# A helical minibinder for a Brassica B box protein

A methionine stood out at this site on a B box-type domain-containing protein from Brassica, its greasy side chain projecting from a strand with aspartates nearby.

The target: MAKICHRCTSTTAVIHCVTETQNFCLTCDYLRHCECDAAGHIRYQICDECMINPALLLCSDHMIDLCQSCYSRHYNCVASGHHIQIINRFPQQQQKL

The starting minibinder: SPKLTKKEEKEYKKVAERLLKNPKEGRELITKKLRQNPEKQEAAAEFTLEILKSPEYQKYPNSKEAIKQVEFLLRQVLLRKYLGIQ

The two are predicted to dock like this:
């Protein structure tokens, strides 16, 4: 269930802006969030499996980024001994308005 | 982004062919090769996708799945660069 970028309407969205409740592809996320009124928005990377929750864990062996729930359900990265990283938040989440 | 050498292009053409023959095995192969050459991941994924989208390769039964997998990997490469993660 891939989500489409709100702004260009043609490219797969990978980032969710909580502040505007909108999904963006990389290019449109950059363009939107370079603007002054959007610089402080809260955004997160969308989970590659559920397409809903923030991606919090990445598996470098599969190049897939998952929320905690999908990671727990999809199993195989831990059972296979894959390398897992915790995704740091977007820099602006550390930069309060 | 650094360009692929002719040797690397030949390697990723073989990767595209493996993806068409067996998408699961091809996915594992391309992911491994991308991890082994981090500086050229974008160029490699783009080249593999270009090969798969050519008319010659679109005739294969697994063409759509192979393209989908490489499109996903290209998005992952670009997303990691955008977020500043490896």
């Amino acid at each position: 269930m891939a989500k489409i970028c709100h702004r260009c309407t043609s490219t797969t969205a990978v980032i969710h802006c909580v502040t505007e409740t909108q999904n963006f592809c990389l290019t449109c996320d950059y363009l939107r969030h370079c603007e002054c009124d959007a610089a402080g928005h809260i955004r997160y990377q969308i989970c590659d499996e559920c397409m809903i929750n923030p991606a919090l864990l990445l598996c470098s062996d599969h190049m897939i980024d998952l929320c905690q729930s999908c990671y727990s359900r999809h199993y195989n990265c831990v059972a296979s001994g894959h390398h897992i990283q915790i995704i740091n938040r977007f820099p602006q989440q550390q930069q309060k308005l | 982004s650094p360009k692929l050498t002719k040797k690397e292009e030949k390697e990723y053409k073989k990767v595209a062919e493996r993806l068409l023959k067996n998408p699961k095995e091809g996915r594992e192969l391309i992911t491994k090769k991308l991890r082994q050459n981090p500086e050229k991941q974008e160029a490699a994924a783009e080249f593999t996708l270009e090969i798969l989208k050519s008319p010659e390769y679109q005739k294969y039964p697994n063409s759509k799945e192979a393209i989908k997998q490489v499109e996903f990997l290209l998005r992952q490469v670009l997303l990691r660069k955008y977020l500043g993660i490896q």

That methionine, the target's Met63, met Thr31 from binder helix 2 and Leu73, Gln76 and Arg80 from helix 4. Toward the end of helix 4, the binder's Leu79 and Tyr82 reached a target helix carrying Leu26. All structures and binding changes here were computed predictions, with nothing measured. Each mutant was compared with its parent, the best design up to that point.

## 1. R27S/L73V/Y82N/L83I

The binder with R27S/L73V/Y82N/L83I was predicted to bind far less avidly than the parent. No reliable pose emerged. In the parent, Arg27 had hydrogen-bonded to the target's His62 backbone, the leucines had touched target Met63 and Phe90, and Tyr82 had nestled among target Ile15, Leu26, Asp29 and Tyr30. Losing that ring was plausibly costly, though no replacement was isolated.

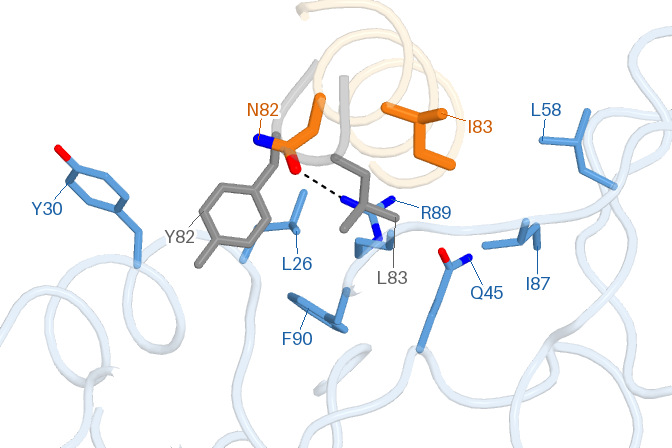
Y82N/L83I near target Leu26, Tyr30 and Phe90, with old side chains gray, new ones orange and target residues blue. Throughout, dashed lines are the polar contacts of just the one model drawn; the description keeps to bonds found in a majority of the models.

## 2. Q76N/Y82E

Introduced into the binder, Q76N/Y82E compromised the predicted affinity. Again the pose was uncertain. Gln76 had hydrogen-bonded to target Asp48 and Asp65, and Tyr82 to target Asp29 and Arg43. Asparagine may have fallen short, while glutamate would have offered an acid to an acid.

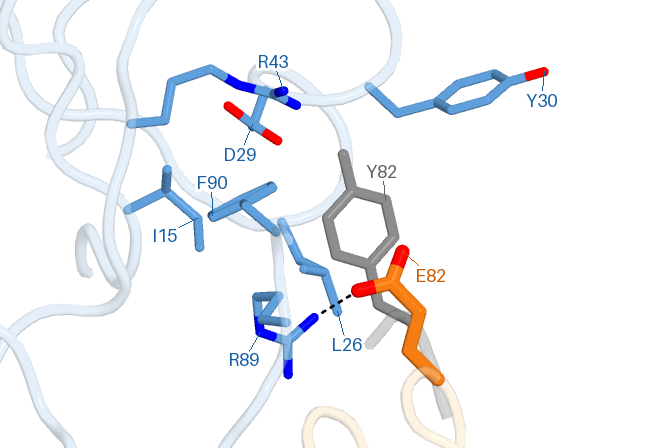
Y82E with target Leu26, Asp29, Tyr30 and Arg43.

## 3. T31V/F47Y

With T31V/F47Y in place, the target was engaged in the model about as well as by the parent. Valine kept threonine's contact with target Met63 but not His62, and binder Gln76 lost its hydrogen bond to the Met63 backbone. Position 47, in binder helix 3, made no lasting contact with either ring. The starting design remained the parent.

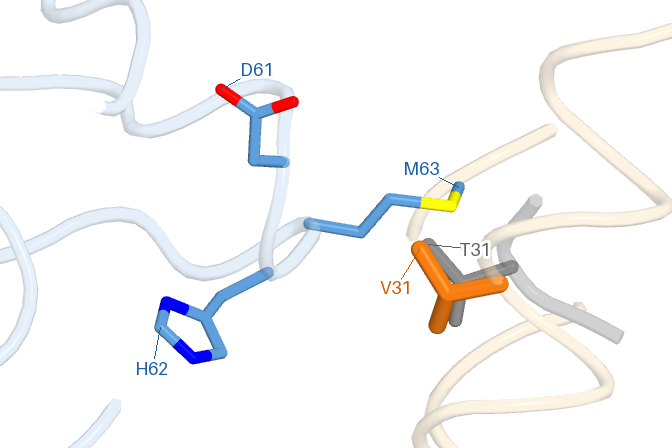
T31V beside target Asp61, His62 and Met63.

## 4. Q76K

The Q76K mutant was expected to bind more avidly than the parent. Glutamine's hydrogen bonds to target Asp48 and Asp65 became salt bridges, and although this position let go of target Met63, binder Leu79 gained contact with target Val14 and Ile15. A positive charge probably suited the paired aspartates better than a neutral amide. Q76K was carried forward.

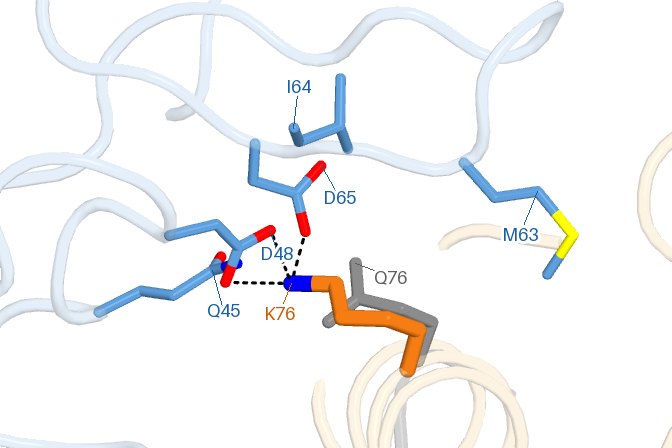
Q76K with target Asp48, Met63 and Asp65.

## 5. F72N/G84E

F72N/G84E gave a lower computed affinity than the new parent. In helix 4, Phe72 had rested against target Asp48. Asparagine did not, and binder Lys76 also fitted less closely against that aspartate, suggesting that the ring had helped seat it. Binder loop position 84 made no steady contact before or after.

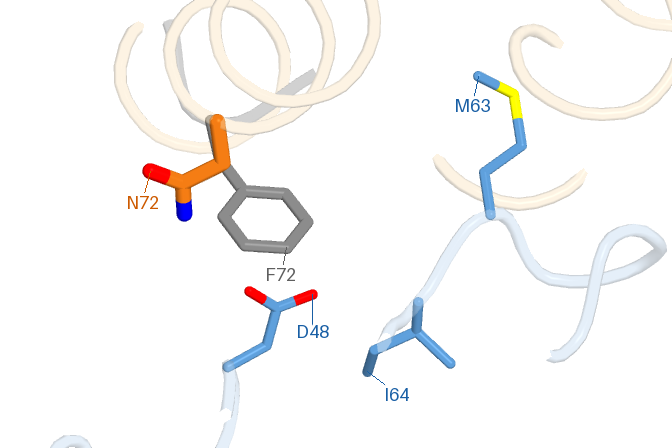
F72N near target Asp48, Met63 and Ile64.

## 6. F72R/G84H

With F72R/G84H, predicted engagement was worse than the parent's. Despite its charge, arginine found no stable partner in target Asp48. The phenylalanine contact vanished, and binder Lys76 again lost its snug fit there. His84 made no lasting contact, but this mutant also removed the binder's Gly84, so a cost in the loop remained possible.

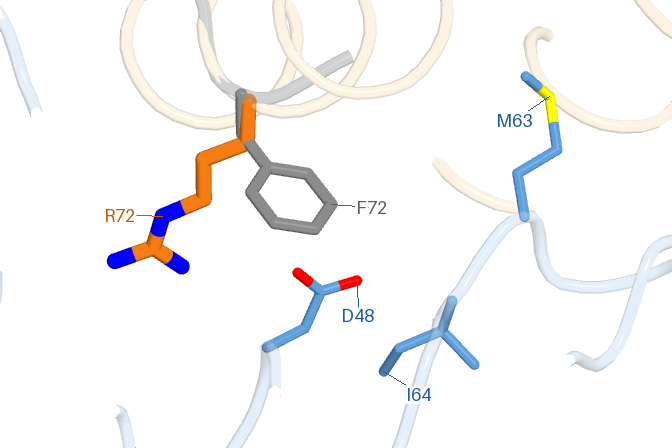
F72R near target Asp48, Met63 and Ile64.

## 7. T31V

The binder with T31V alone was predicted to bind about as avidly as the parent. Valine, similar to threonine in shape, kept target His62 and Met63 and added Asp61. The hydroxyl seemed dispensable, but the replacement was not adopted here.

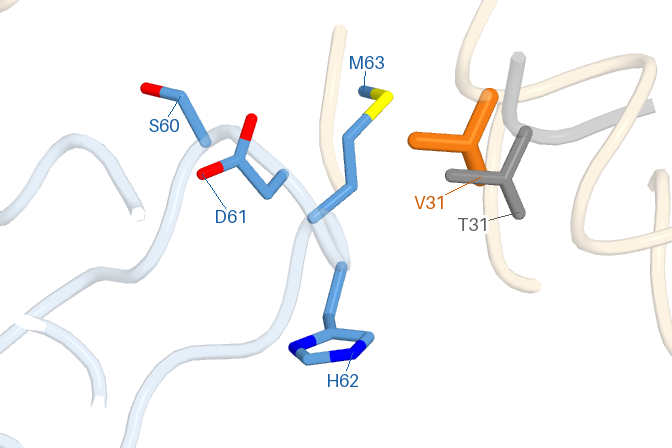
T31V against target Asp61, His62 and Met63.

## 8. F72W/R75Y/K76E/L83K

Together, F72W/R75Y/K76E/L83K weakened the modelled affinity. The binder took a different pose. Trp72 left target Asp48 for the patch around Ile15 and Leu26, and Tyr75 left target Thr12 for Leu26, Asp29, Tyr30 and Phe90. Glu76 paired with target Arg89 instead of the aspartates, and Lys83 lost leucine's contact with Phe90. The new aromatic contacts apparently did not repay those losses.

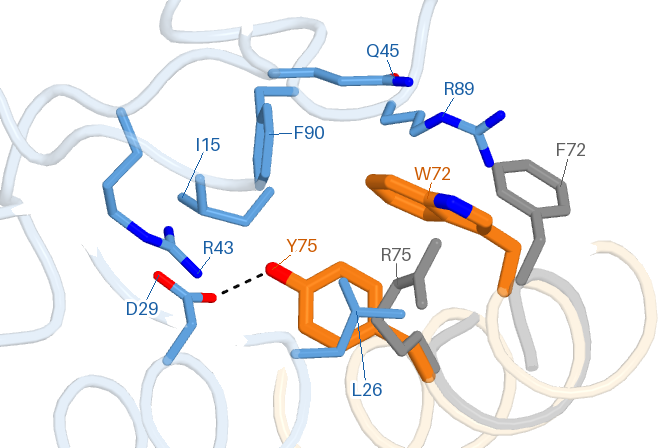
R75Y/F72W with target Ile15, Leu26 and Asp29, the old binder laid onto the new pose.

## 9. F72N/R80I

With F72N/R80I in place, the target was predicted to be held less well than by the parent. This time Asn72 hydrogen-bonded to target Asp48. Isoleucine, however, gave up Arg80's salt bridge to target Asp65 and only grazed Met63, while binder Leu79 lost target Val14 and Ile15. The missing charge was a likely contributor.

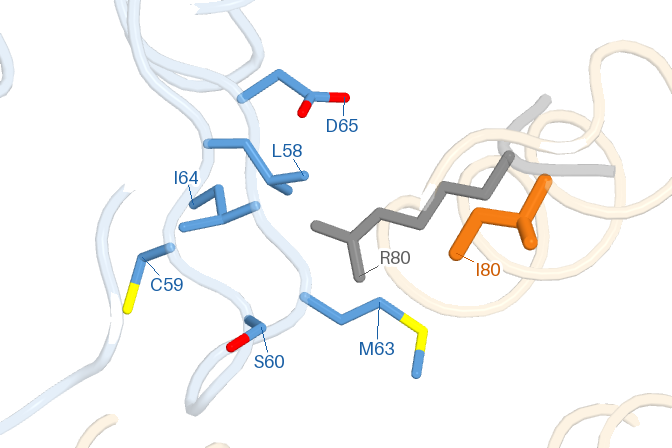
R80I with target Leu58, Met63 and Asp65.

## 10. R75H/R80Q

The R75H/R80Q mutant was expected to bind far less avidly than the parent. His75 lost target Thr12, and Gln80 merely brushed target Met63, with no bridge to Asp65. Binder Lys76 and Leu79 also lost contacts. Stripping positive charge from helix 4 probably suited this acidic surface poorly, though the replacements could not be judged separately.

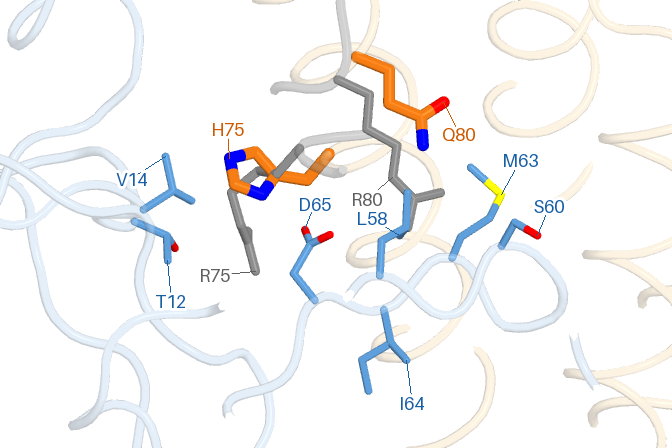
R80Q/R75H with target Thr12, Met63 and Asp65.

## 11. R18K

Introduced into the binder, R18K left the predicted affinity essentially conserved. This helix 1 position kept its charge, and neither side chain had a steady contact with the target. The parent was retained.

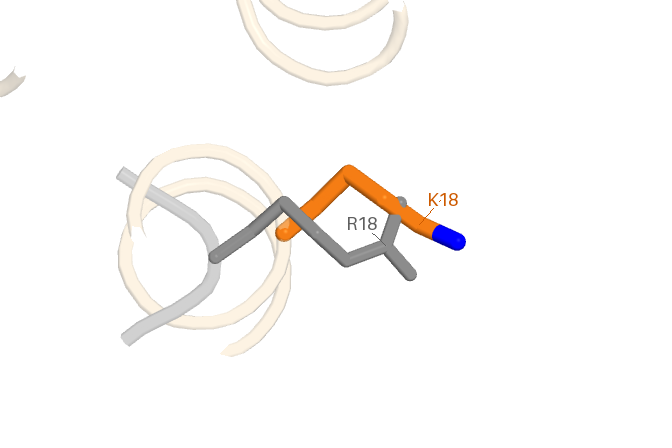
R18K, with no target residue near enough to draw.

## 12. F47Y

With F47Y alone, modelled engagement roughly matched the parent's. The added hydroxyl on helix 3 found no lasting partner on the target, just as phenylalanine had found none, and it was not kept.

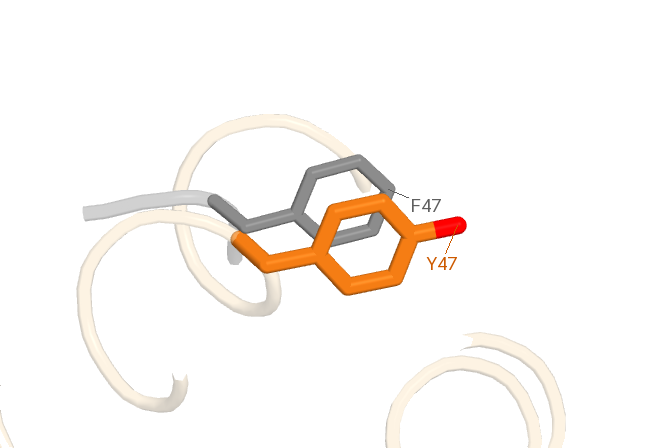
F47Y, with no target residue within drawing range.

## 13. R75Q/K76R

The binder with R75Q/K76R was predicted to bind less avidly than the parent. Arg76 still bridged target Asp48 and Asp65, but leaned on Met63 instead of lying against them. Position 75 exchanged target Thr12 for Val14. Either the broader arginine head fitted less well than lysine, or the loss of Arg75 mattered; the contacts did not settle it.

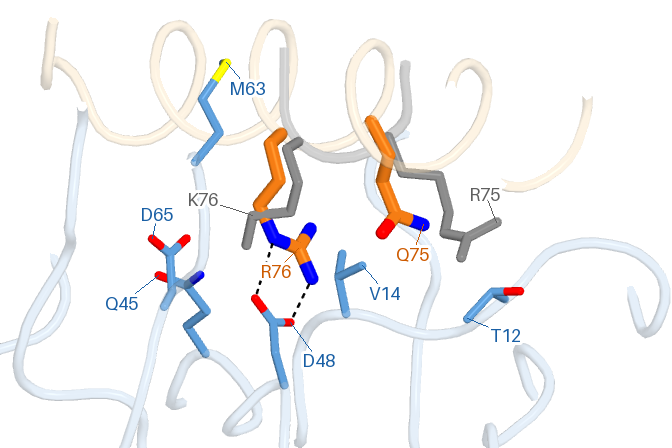
K76R/R75Q with target Thr12, Val14, Asp48 and Asp65.

## 14. K76E

On its own, K76E severely compromised the computed affinity. Where lysine had bridged the aspartates, glutamate put a like charge near target Asp65 and paired with target Arg89. The pose shifted, and binder Thr31 came off target His62 and Met63. Repulsion from the acidic patch was the natural inference.

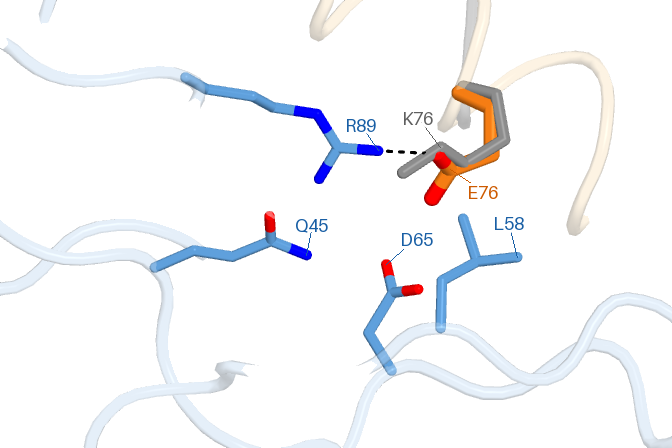
K76E with target Asp65 and Arg89, the old binder laid onto the new pose.

## 15. I85V

With I85V, the target was predicted to be engaged about as well as by the parent. In the binder's terminal loop, the shorter valine lost isoleucine's contact with target Leu58, which seemed to matter little. Isoleucine stayed.

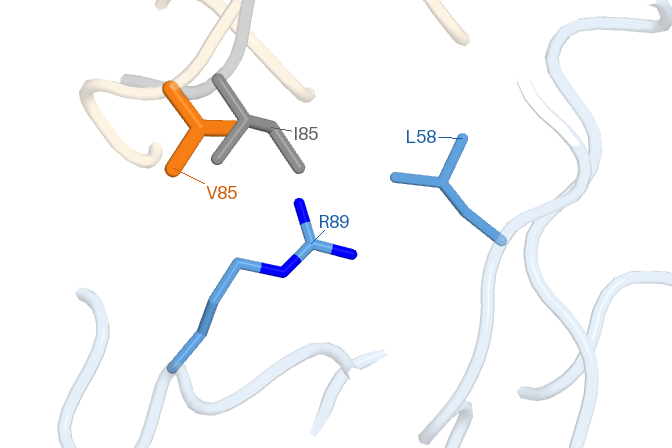
I85V near target Leu58 and Arg89.

## 16. A43S/I85L

The A43S/I85L mutant was expected to bind more avidly than the parent. Position 43 in helix 3 made no steady contact either way, and Leu85 only skimmed target Leu58, where isoleucine had rested, and target Gln85. Neither explained the gain directly. It may have arisen nearby, where binder Leu78 met target Leu97 and binder Tyr82 formed a backbone-to-backbone hydrogen bond with target Gln95. Both replacements were carried forward.

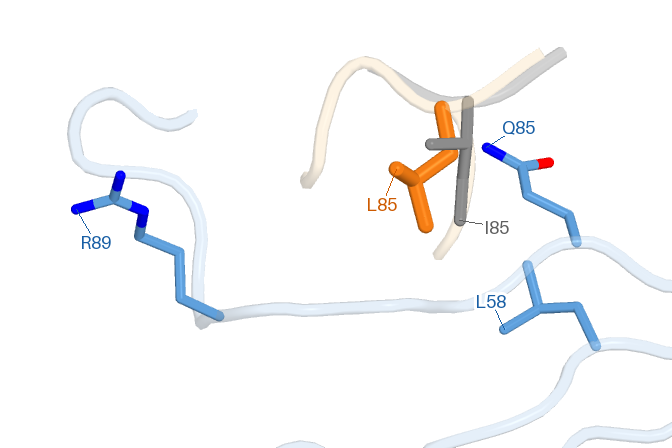
I85L near target Leu58, Gln85 and Arg89.

## 17. R18K

In this new parent, R18K again gave a similar predicted affinity. Neither arginine nor lysine engaged the target from helix 1, and arginine was retained.

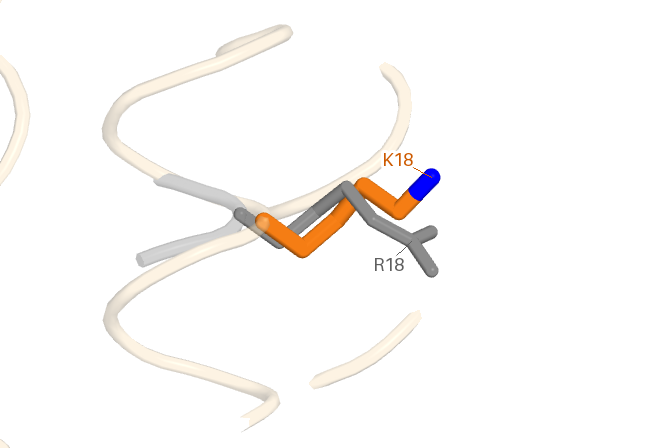
R18K, with no target residue close enough to show.

## 18. R27K/L78D

With R27K/L78D, computed engagement fell below the parent's. Lys27 lost arginine's hydrogen bond to the target's His62 backbone. Asp78 abandoned target Leu97 and scarcely reached Leu26, while binder Tyr82 released target Gln94, Gln95 and Leu97. A charge in place of leucine may have dislodged that target loop, although either replacement could have contributed.

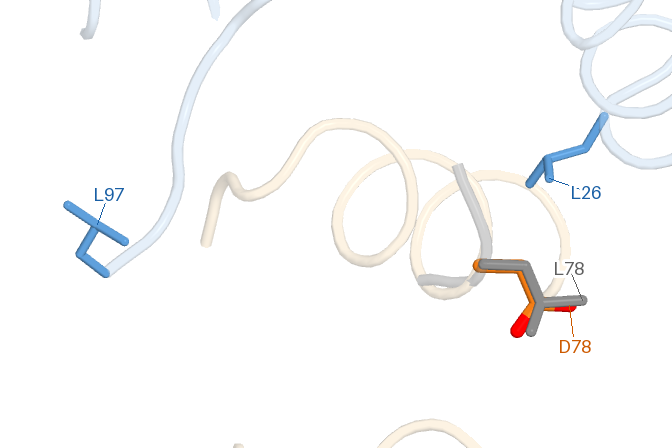
L78D with target Leu26 and Leu97.

## 19. T31V/Q36K/N37I/F72H

The binder with T31V/Q36K/N37I/F72H was predicted to bind more avidly than the parent. His72 kept a ring against target Asp48 and added a hydrogen bond to it. Val31 added target Asp61, and binder Arg27, Lys76 and Arg80 gained contacts with target Met63. Positions 36 and 37, at the end of helix 2, made no steady contact before or after. Histidine was an attractive explanation, but was never tried alone. All four replacements were kept.

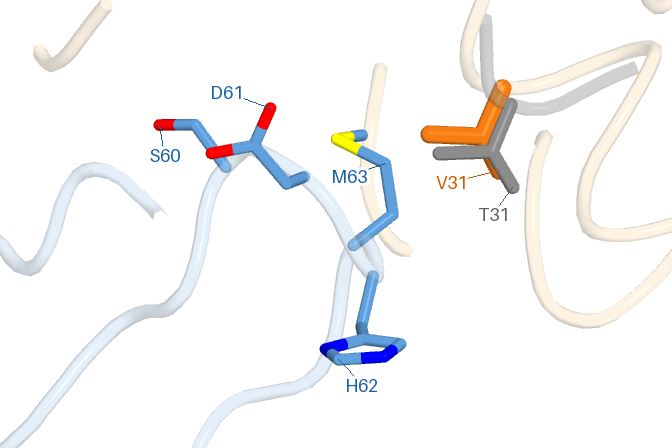
T31V with target Ser60, Asp61, His62 and Met63.

## The resulting design and its lessons

The best design carried T31V/Q36K/N37I/A43S/F72H/Q76K/I85L. Its predicted binding was far better than that of the start, and its interface was modelled with confidence.

Its sequence: SPKLTKKEEKEYKKVAERLLKNPKEGRELIVKKLRKIPEKQESAAEFTLEILKSPEYQKYPNSKEAIKQVEHLLRKVLLRKYLGLQ

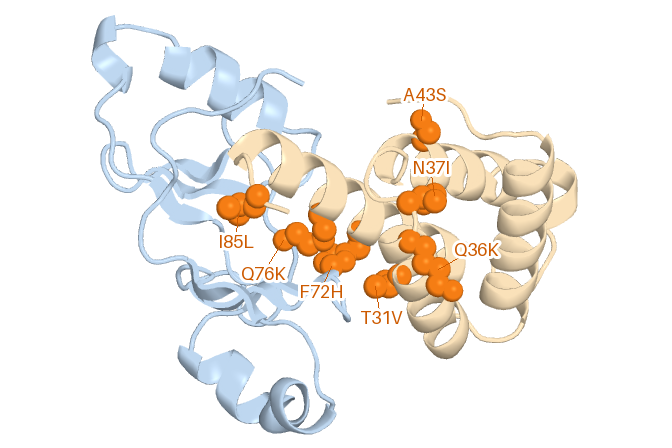
The whole final complex, target pale blue and binder pale orange, with side chains that differ from the start as orange spheres.

The predictions favored a helix 4 that answered the target's Asp48 and Asp65 with positive charge. Lysine at binder position 76 had the clearest support. Arg75, Arg80 and a ring at 72, with histidine in the best design, were supported only by combined replacements.

Around those charges, the favored binder laid Leu79 and the hydrogen-bonding ring of Tyr82 against target Ile15 and Leu26, with Leu78 on target Leu97 and Leu83 on target Phe90. From helix 2, Arg27 reached the target backbone, and either threonine or valine at 31 covered target Met63. Conservative replacements at binder positions 18 and 47 made little difference.

The predictions disfavored combinations that removed the binder's Tyr82 or Arg80, or put a charge at 78, and most clearly an acidic side chain at 76.